Designing an antibody against a Flavobacterium thiosulfate sulfurtransferase

How does an antibody grip a surface crowded with charges? On this thiosulfate sulfurtransferase from Flavobacterium, the site mixes lysines and arginines with acidic side chains and a few hydrophobic ones. Burying a charge strips away its water, so a binder must offer suitable partners in return while fitting the nonpolar surface in between.

The target sequence is: MKSKILFSTIFFFTLFFSYAQIKTVEVNAFAKEIKTTQKPQILDVRTPEEFAGGHIDNAANIDWQNENFVKNTEKLDKNKPVYVYCRSGKRSLKASEKLEELGFKKIYNLDGGYLQWNAESTKTAK

We start from an antibody Fv with these variable domains: VH: EVQLQQSGAELVRPGASVKLSCTASGFTYTFSEAHWVKQRPEQGLEWIGRIYLRDGYTRYAPKFQDKATITADTSSNTAYLQLSSLTSEDTAVYYCTRFFIINPTDEDYWGQGTTLTVSS VL: DIQMTQTTSSLSASLGDRVTISCRASQDIDNDLNWYQQKPDGTVKLLIYYANKLHSGVPSRFSGSGSGTDYSLTISNLEQEDIATYFCQQDLIVPLTFGGGTKLEIK

Structure prediction before any mutation:
Amino acid sequence: MKSKILFSTIFFFTLFFSYAQIKTVEVNAFAKEIKTTQKPQILDVRTPEEFAGGHIDNAANIDWQNENFVKNTEKLDKNKPVYVYCRSGKRSLKASEKLEELGFKKIYNLDGGYLQWNAESTKTAK
Amino acid sequence: EVQLQQSGAELVRPGASVKLSCTASGFTYTFSEAHWVKQRPEQGLEWIGRIYLRDGYTRYAPKFQDKATITADTSSNTAYLQLSSLTSEDTAVYYCTRFFIINPTDEDYWGQGTTLTVSS
Amino acid sequence: DIQMTQTTSSLSASLGDRVTISCRASQDIDNDLNWYQQKPDGTVKLLIYYANKLHSGVPSRFSGSGSGTDYSLTISNLEQEDIATYFCQQDLIVPLTFGGGTKLEIK
Repeated sequence: MKSKILFSTIFFFTLFFSYAQIKTVEVNAFAKEIKTTQKPQILDVRTPEEFAGGHIDNAANIDWQNENFVKNTEKLDKNKPVYVYCRSGKRSLKASEKLEELGFKKIYNLDGGYLQWNAESTKTAK
Repeated sequence: EVQLQQSGAELVRPGASVKLSCTASGFTYTFSEAHWVKQRPEQGLEWIGRIYLRDGYTRYAPKFQDKATITADTSSNTAYLQLSSLTSEDTAVYYCTRFFIINPTDEDYWGQGTTLTVSS
Repeated sequence: DIQMTQTTSSLSASLGDRVTISCRASQDIDNDLNWYQQKPDGTVKLLIYYANKLHSGVPSRFSGSGSGTDYSLTISNLEQEDIATYFCQQDLIVPLTFGGGTKLEIK
């Protein structure tokens, strides 16, 4: 067996395992992923005040701007998908990059944040 | 400390394509998104679009949807703007910027601008 | 799309003056409003973010105010280096949009 083939196989496996996939998606895809996931890990990285004013059902609030953000994510399962959003998508992109660094394997970032989520919900609700 | 360095001025013929570059130096992880902005002489600033460098996700202003293609190379911290089917209306200065301000200590960087001249 | 309007396209003032530049959004942008300075050489810098927060390294004579659809940039004690064009920009909804700019000159 060639050592290059062995190294390539190991490299692809570790890439798959070592590199989290951050995937930014629009609101409809985000909602669809959540609905098809058993007990989805939904992470709201906004402030507690923003969270109290309205949030995605079953989201956990872990404020990205809190100095304890990393510690507060320790309760999340790094081997399950995490669905991350903030107000408009900026904080959640940075939070997603940090979560990747921390070893999370699958990270979905919501483009347009809760503003877009709430806008789509309002269109269909009434 | 951190700088966005843009490629040099371009002089091109109508109908051609051009690819402009913007390279971040001094960091790897904080160049999370790149934006491109167009400015014609004596005119305001027009947002072209953005890319998230990590996953390649793009958004464009509607007027640039069929004109511009934004790409990135994360390994070199470089974002690209490709403009196709050039006309005189594409003569402008093009800026790259990150726009990514969350905290008062976050840095907002604009590249030096790249002058594109489309001349028949 | 959210249109940003700066009705004053140019403004002349004297050194030491207090200057206010206005910006109106076509809809509520929830303080997602940035102010940029473009020097005559083309250099662009962020001054104010989130309507009223001073960016690091920006002189305290710059301040932002407003909410909803109406926003202002104020320069107190105008200095020669403040000769520039000032742009507001909404950062709430894609496509991101800029005001038309206000060119400030010293008379």

Binder residues are marked HC for the heavy chain or LC for the light, and numbering runs sequentially along each chain. Every structure and binding effect here is a computed estimate that experiments would have to confirm. Each round modifies the best design so far, which we call the template.

HC Y52 rests against target T24 and L93, while HC Y57 lies on T24 and D111 and hydrogen-bonds to the latter. LC D30 forms a salt bridge with target R87, which LC Y50 only grazes. Should HC Y52W and Y57F with LC D30Y and Y50W be considered a downgrade? Yes, a large predicted downgrade, with no reliable bound structure. Extra bulk or lost polar contacts could be responsible, but the substitutions cannot be judged separately.

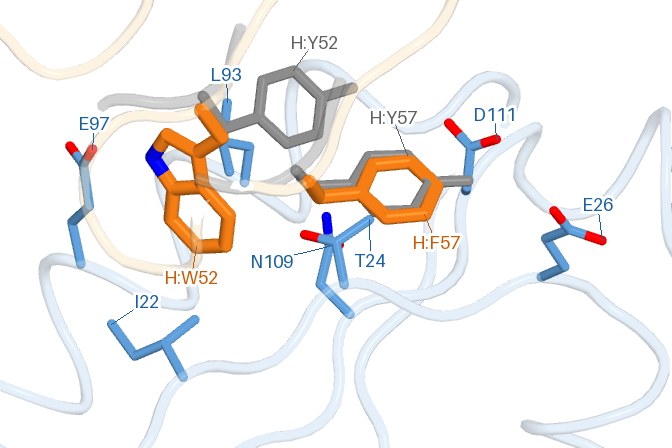
HC Y52W and Y57F near target T24, L93 and D111, with old side chains gray, new ones orange and target residues blue. Throughout, dashed lines are the polar contacts of just the one model drawn; only those that persist from model to model count as bonds in the text.

HC D55 hydrogen-bonds to both the backbone and side chain of target T24. Does HC D55P make a better or a worse binder? A far worse one, by prediction, with no clear placement on the target. Proline's side chain cannot make those bonds, and it may also distort the loop.

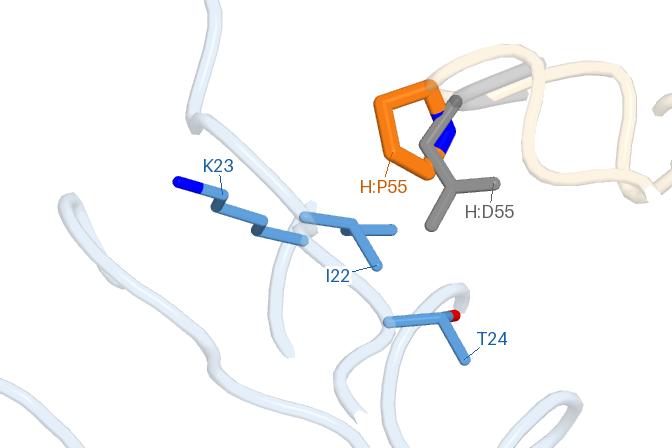
HC D55P overlaid on the template's pose, near target I22, K23 and T24.

Consider HC Y57 alone, lying against target T24 and D111. Is HC Y57V expected to keep, gain or lose binding? It is expected to lose a great deal, and no convincing complex emerges. Valine probably falls short of the surface the ring covers, and it offers D111 no hydrogen bond.

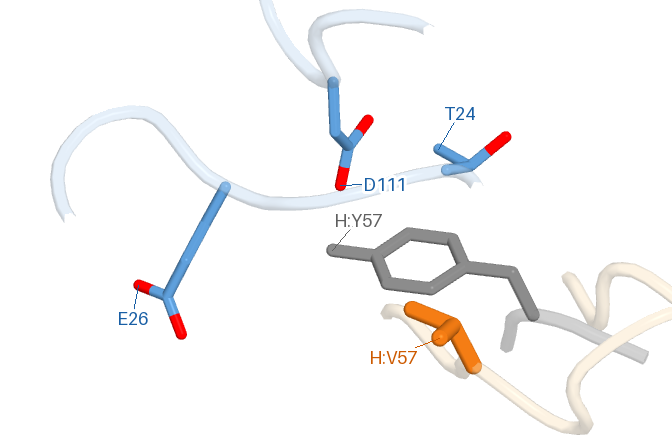
HC Y57V beside target T24, E26 and D111.

HC R50 pairs with target D111, HC Y52 and D55 meet target T24, and HC F100 leans on target K90 and K94. What happens to affinity with HC R50K, Y52L, D55Y and F100A together? Predicted affinity falls sharply, and the binding geometry is uncertain. With so much disturbed, we cannot single out a cause.

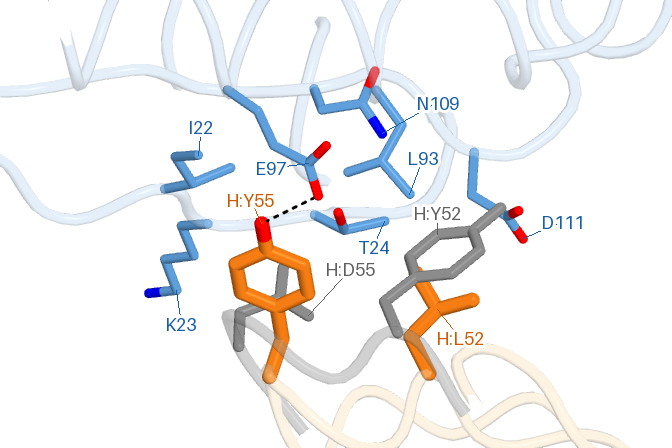
HC D55Y and Y52L near target I22, T24, L93 and D111.

HC Y57 hydrogen-bonds to an acid, target D111. Is the positively charged HC Y57R a downgrade from the template? Yes, a severe one in the prediction, without a dependable pose. Arginine could pair with an acid in principle, but opposite charge apparently does not replace the ring's fit.

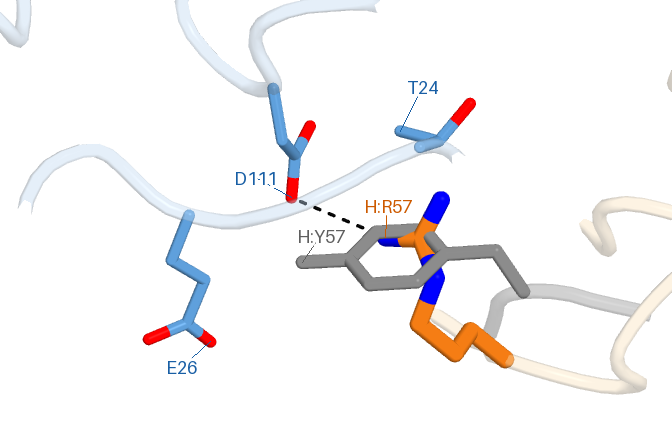
HC Y57R with target T24, E26 and D111.

On the light chain, LC D91 makes a salt bridge with target K90. Would LC D91Y give a better or a worse binder? The modelled binder is much worse and has no well-defined position. A bulky neutral ring probably deprives the lysine of a countercharge and may crowd it too.

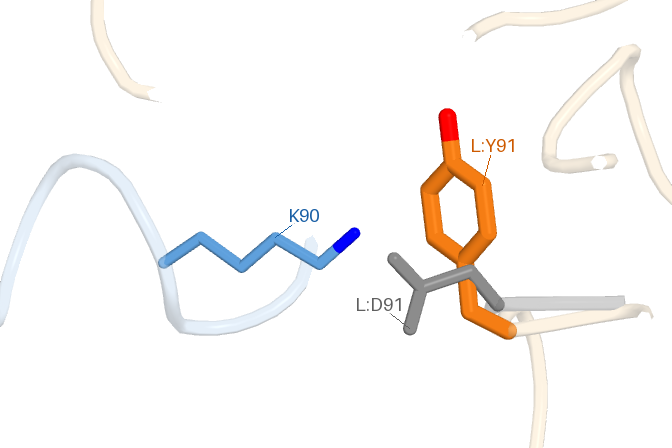
LC D91Y overlaid on the template's pose, beside target K90.

HC I102 nestles against target Q65, R91 and K94. Should HC I102Q keep, gain or lose binding? A heavy loss is predicted, with no trustworthy structure. Arginine and lysine have long hydrocarbon stems beneath their charged tips, and these may prefer a nonpolar neighbor to an amide.

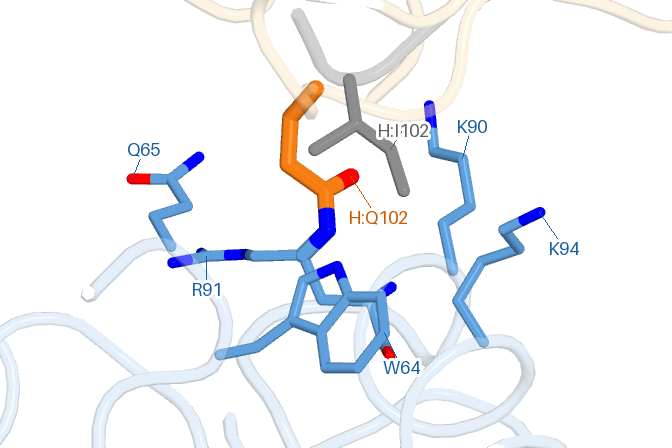
HC I102Q among target W64, Q65, K90, R91 and K94.

Return to HC Y52, which covers target T24 and L93. What happens to affinity with HC Y52L alone? Computed affinity drops steeply, leaving the pose unresolved. Leucine is hydrophobic too, so the position seems to need something more, perhaps tyrosine's reach or flat face.

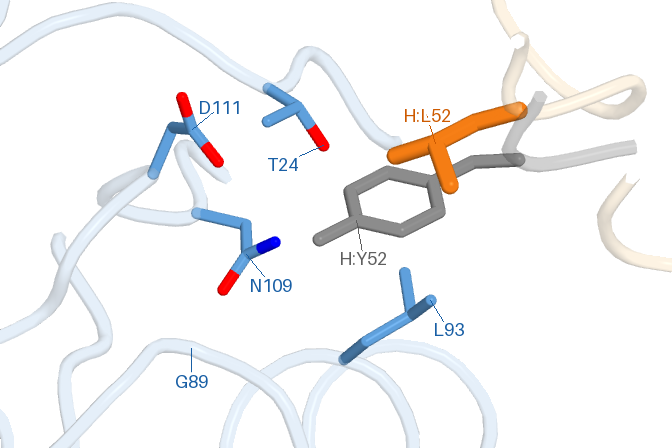
HC Y52L near target T24, L93, N109 and D111.

HC E33 brushes target L93, and HC E107 has no lasting target contact. HC Y57 still meets target T24 and D111, and HC I102 target Q65, R91 and K94. Is combining HC E33H, Y57F, I102V and E107P a downgrade? Yes, a large computed downgrade. There is no reliable complex to inspect, so the cause remains open.

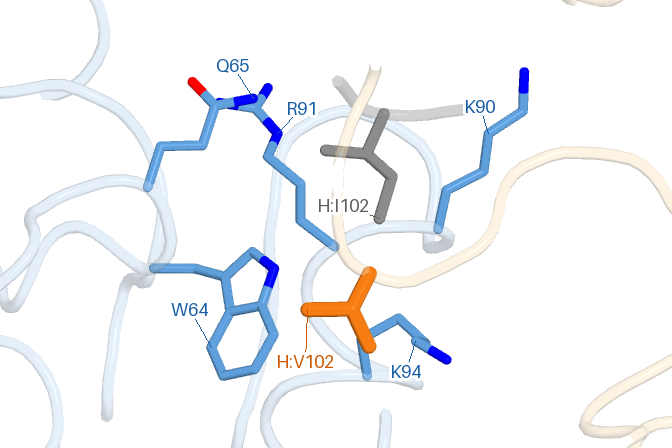
HC I102V overlaid on the template's pose, near target Q65, R91 and K94.

Now take the salt bridge from HC R50 to target D111. Does HC R50H make the binder better or worse? Far worse, the prediction says, with no settled way of binding. Histidine is shorter and mostly uncharged at neutral pH, so it probably cannot sustain the pairing.

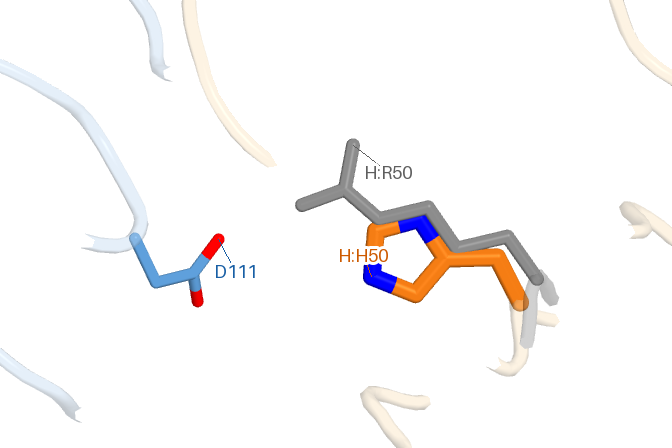
HC R50H beside target D111.

HC Y57 and R59 both engage target D111, HC F100 lies along target K90 and K94, and LC L92 touches target L115. Will HC Y57W, R59I and F100L with LC L92D keep, gain or lose binding? They are predicted to lose much of it, and the interface is undefined. Removing a salt bridge and putting an acid beside a leucine are plausible costs, though neither is isolated.

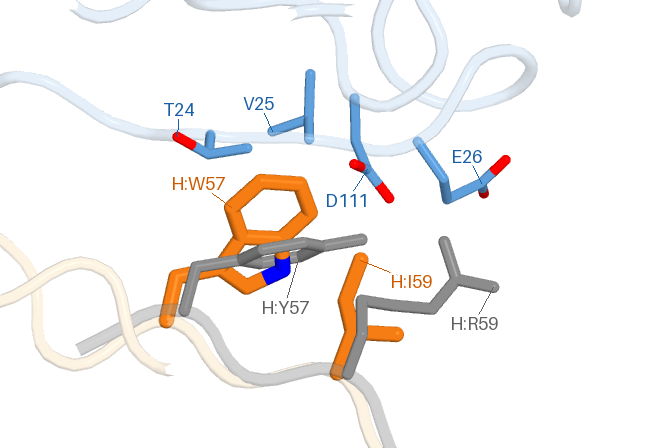
HC Y57W and R59I overlaid on the template's pose, near target T24, E26 and D111.

What happens to affinity when HC I102H puts a ring where isoleucine meets target Q65, R91 and K94? Predicted affinity falls a long way, with no credible pose. As with glutamine, a polar side chain of different shape seems a poor match. Our template is still the starting design.

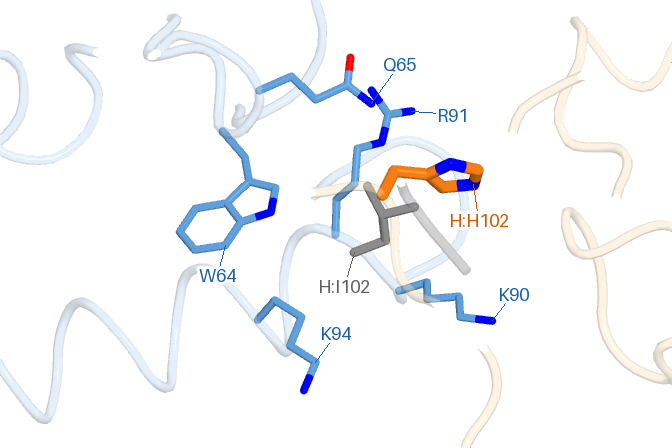
HC I102H among target W64, Q65, K90, R91 and K94.

HC N103 makes only glancing contact with target Q65. Should HC N103E be considered a downgrade? No, it is a predicted upgrade. The glutamate rests against target W64, hydrogen-bonds to it and forms a salt bridge with target K94. That lysine also gains a salt bridge with HC D106 while losing its hydrogen bond to HC S32. An acid with longer reach seems to suit this basic patch, and HC N103E joins the template.

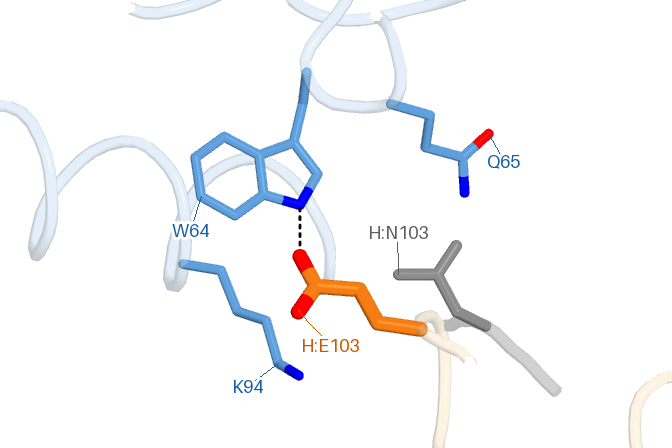
HC N103E beside target W64, Q65 and K94.

HC A34, in the first heavy-chain loop, has no regular contact with the target. Does HC A34M make a better or a worse binder? A better one, by prediction, although methionine makes no steady contact either. HC R54 now lies against target E97, and HC E103 loses its salt bridge to target K94. These shifts do not clearly explain the gain, which might come from packing within the antibody. We carry HC A34M forward.

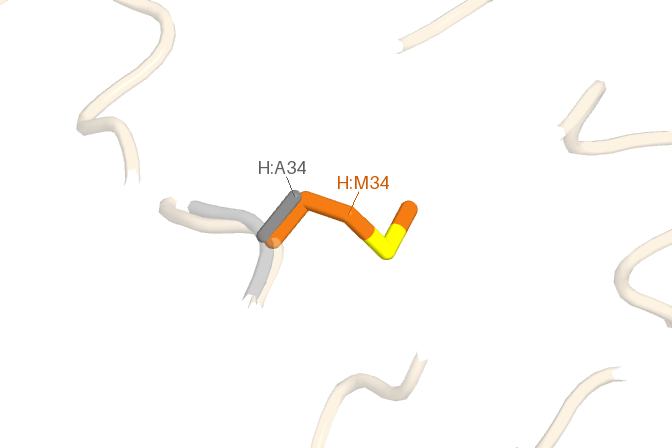
HC A34M, with no target residue close enough to be drawn.

In this template, HC Y57 still contacts target T24 and hydrogen-bonds to D111. Is HC Y57F, which removes just the hydroxyl, likely to keep, gain or lose binding? A large loss is predicted. The ring now touches target T24, V25, E26 and D111, and HC R59 gains packing and a salt bridge with E26. However, the ring's hydrogen bond is gone, as is a salt bridge the template makes between LC D32 and target K90. Those losses may outweigh the gains in this setting.

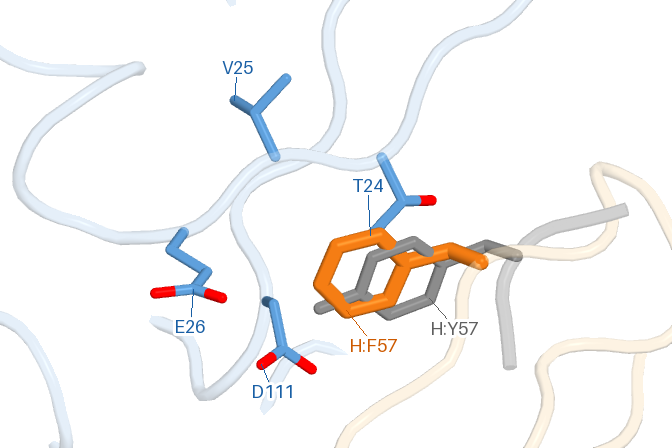
HC Y57F beside target T24, V25, E26 and D111.

HC E33 skims target L93, HC D55 bonds to target T24, HC R59 pairs with target D111, and LC D32 with target R87 and K90. What happens to affinity with HC E33Q, D55W and R59F plus LC D32E? Modelled affinity plunges, and no dependable pose remains. Trading polar partners for large rings is a reasonable suspect, but the effects are entangled.

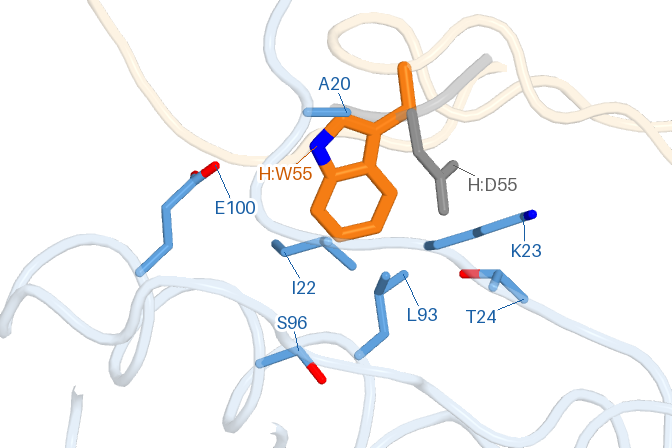
HC D55W overlaid on the template's pose, near target I22, K23, T24 and L93.

HC I102 now sits against target K90, R91 and K94, HC Y57 retains its bond to target D111, and HC E107 and D108 make no sustained target contact. Is the set HC Y57F, I102V, E107P and D108G a downgrade? No, it is a predicted upgrade, and all four enter the template. HC F57 covers target T24, E26 and D111, and HC V102 keeps isoleucine's partners. Contacts lapse between HC F100 and target K94, LC D32 and target K90, and LC L92 and target L115, so the contacts do not explain the gain.

Proline and glycine may reshape the third heavy-chain loop, but no substitution can take individual credit. Notice that HC Y57F fares badly alone, and that three of these substitutions fare badly alongside HC E33H in the starting design. Their effect appears to depend on the surrounding sequence.

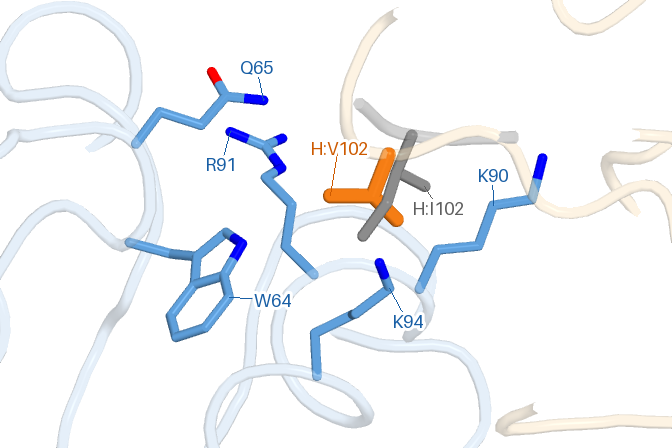
HC I102V among target W64, Q65, K90, R91 and K94.

This template is the best design overall and is predicted to be far better than the start. It carries HC A34M, Y57F, I102V, N103E, E107P and D108G, with the light chain unchanged.

Its sequences are: VH: EVQLQQSGAELVRPGASVKLSCTASGFTYTFSEMHWVKQRPEQGLEWIGRIYLRDGFTRYAPKFQDKATITADTSSNTAYLQLSSLTSEDTAVYYCTRFFIVEPTDPGYWGQGTTLTVSS VL: DIQMTQTTSSLSASLGDRVTISCRASQDIDNDLNWYQQKPDGTVKLLIYYANKLHSGVPSRFSGSGSGTDYSLTISNLEQEDIATYFCQQDLIVPLTFGGGTKLEIK

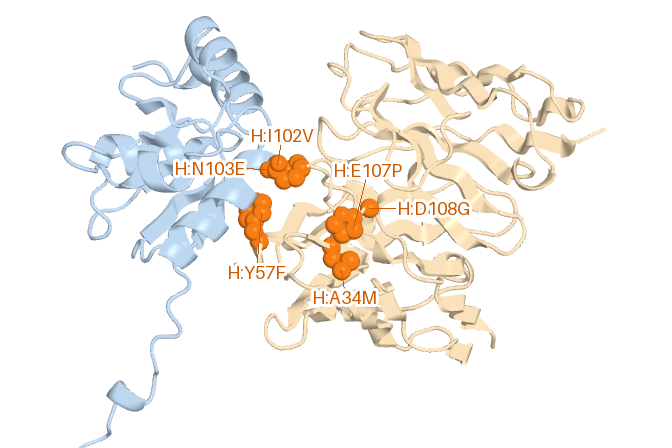
The whole final complex, with the target pale blue, the binder pale orange and side chains that differ from the start as orange spheres.

So what does this target want from a binder? The predictions favor matched charges across the site. Acids at LC 30 and 32 face target R87, LC D91 meets target K90, and HC D106 meets target K94. In return, HC R50 and R59 pair with target D111, and HC R54 with target E100 and E101. Acids also supply hydrogen bonds, from HC D55 to target T24 and from HC E103 to target W64.

Between these polar contacts, the predictions favor rings, with HC Y52 against target T24 and L93, HC F100 against target K90, and an aromatic at HC 57. Tyrosine is the safer choice there, since phenylalanine succeeds in only one combination. HC 102 suits a branched nonpolar side chain along the target's basic residues, and methionine at HC 34 helps without steady contact.

The predictions argue against removing the charge at HC 50 or LC 91, putting proline at HC 55, giving up the rings at HC 52 or 57, or making HC 102 polar. The single substitutions that improve predicted binding lie where the antibody had little or no contact to lose.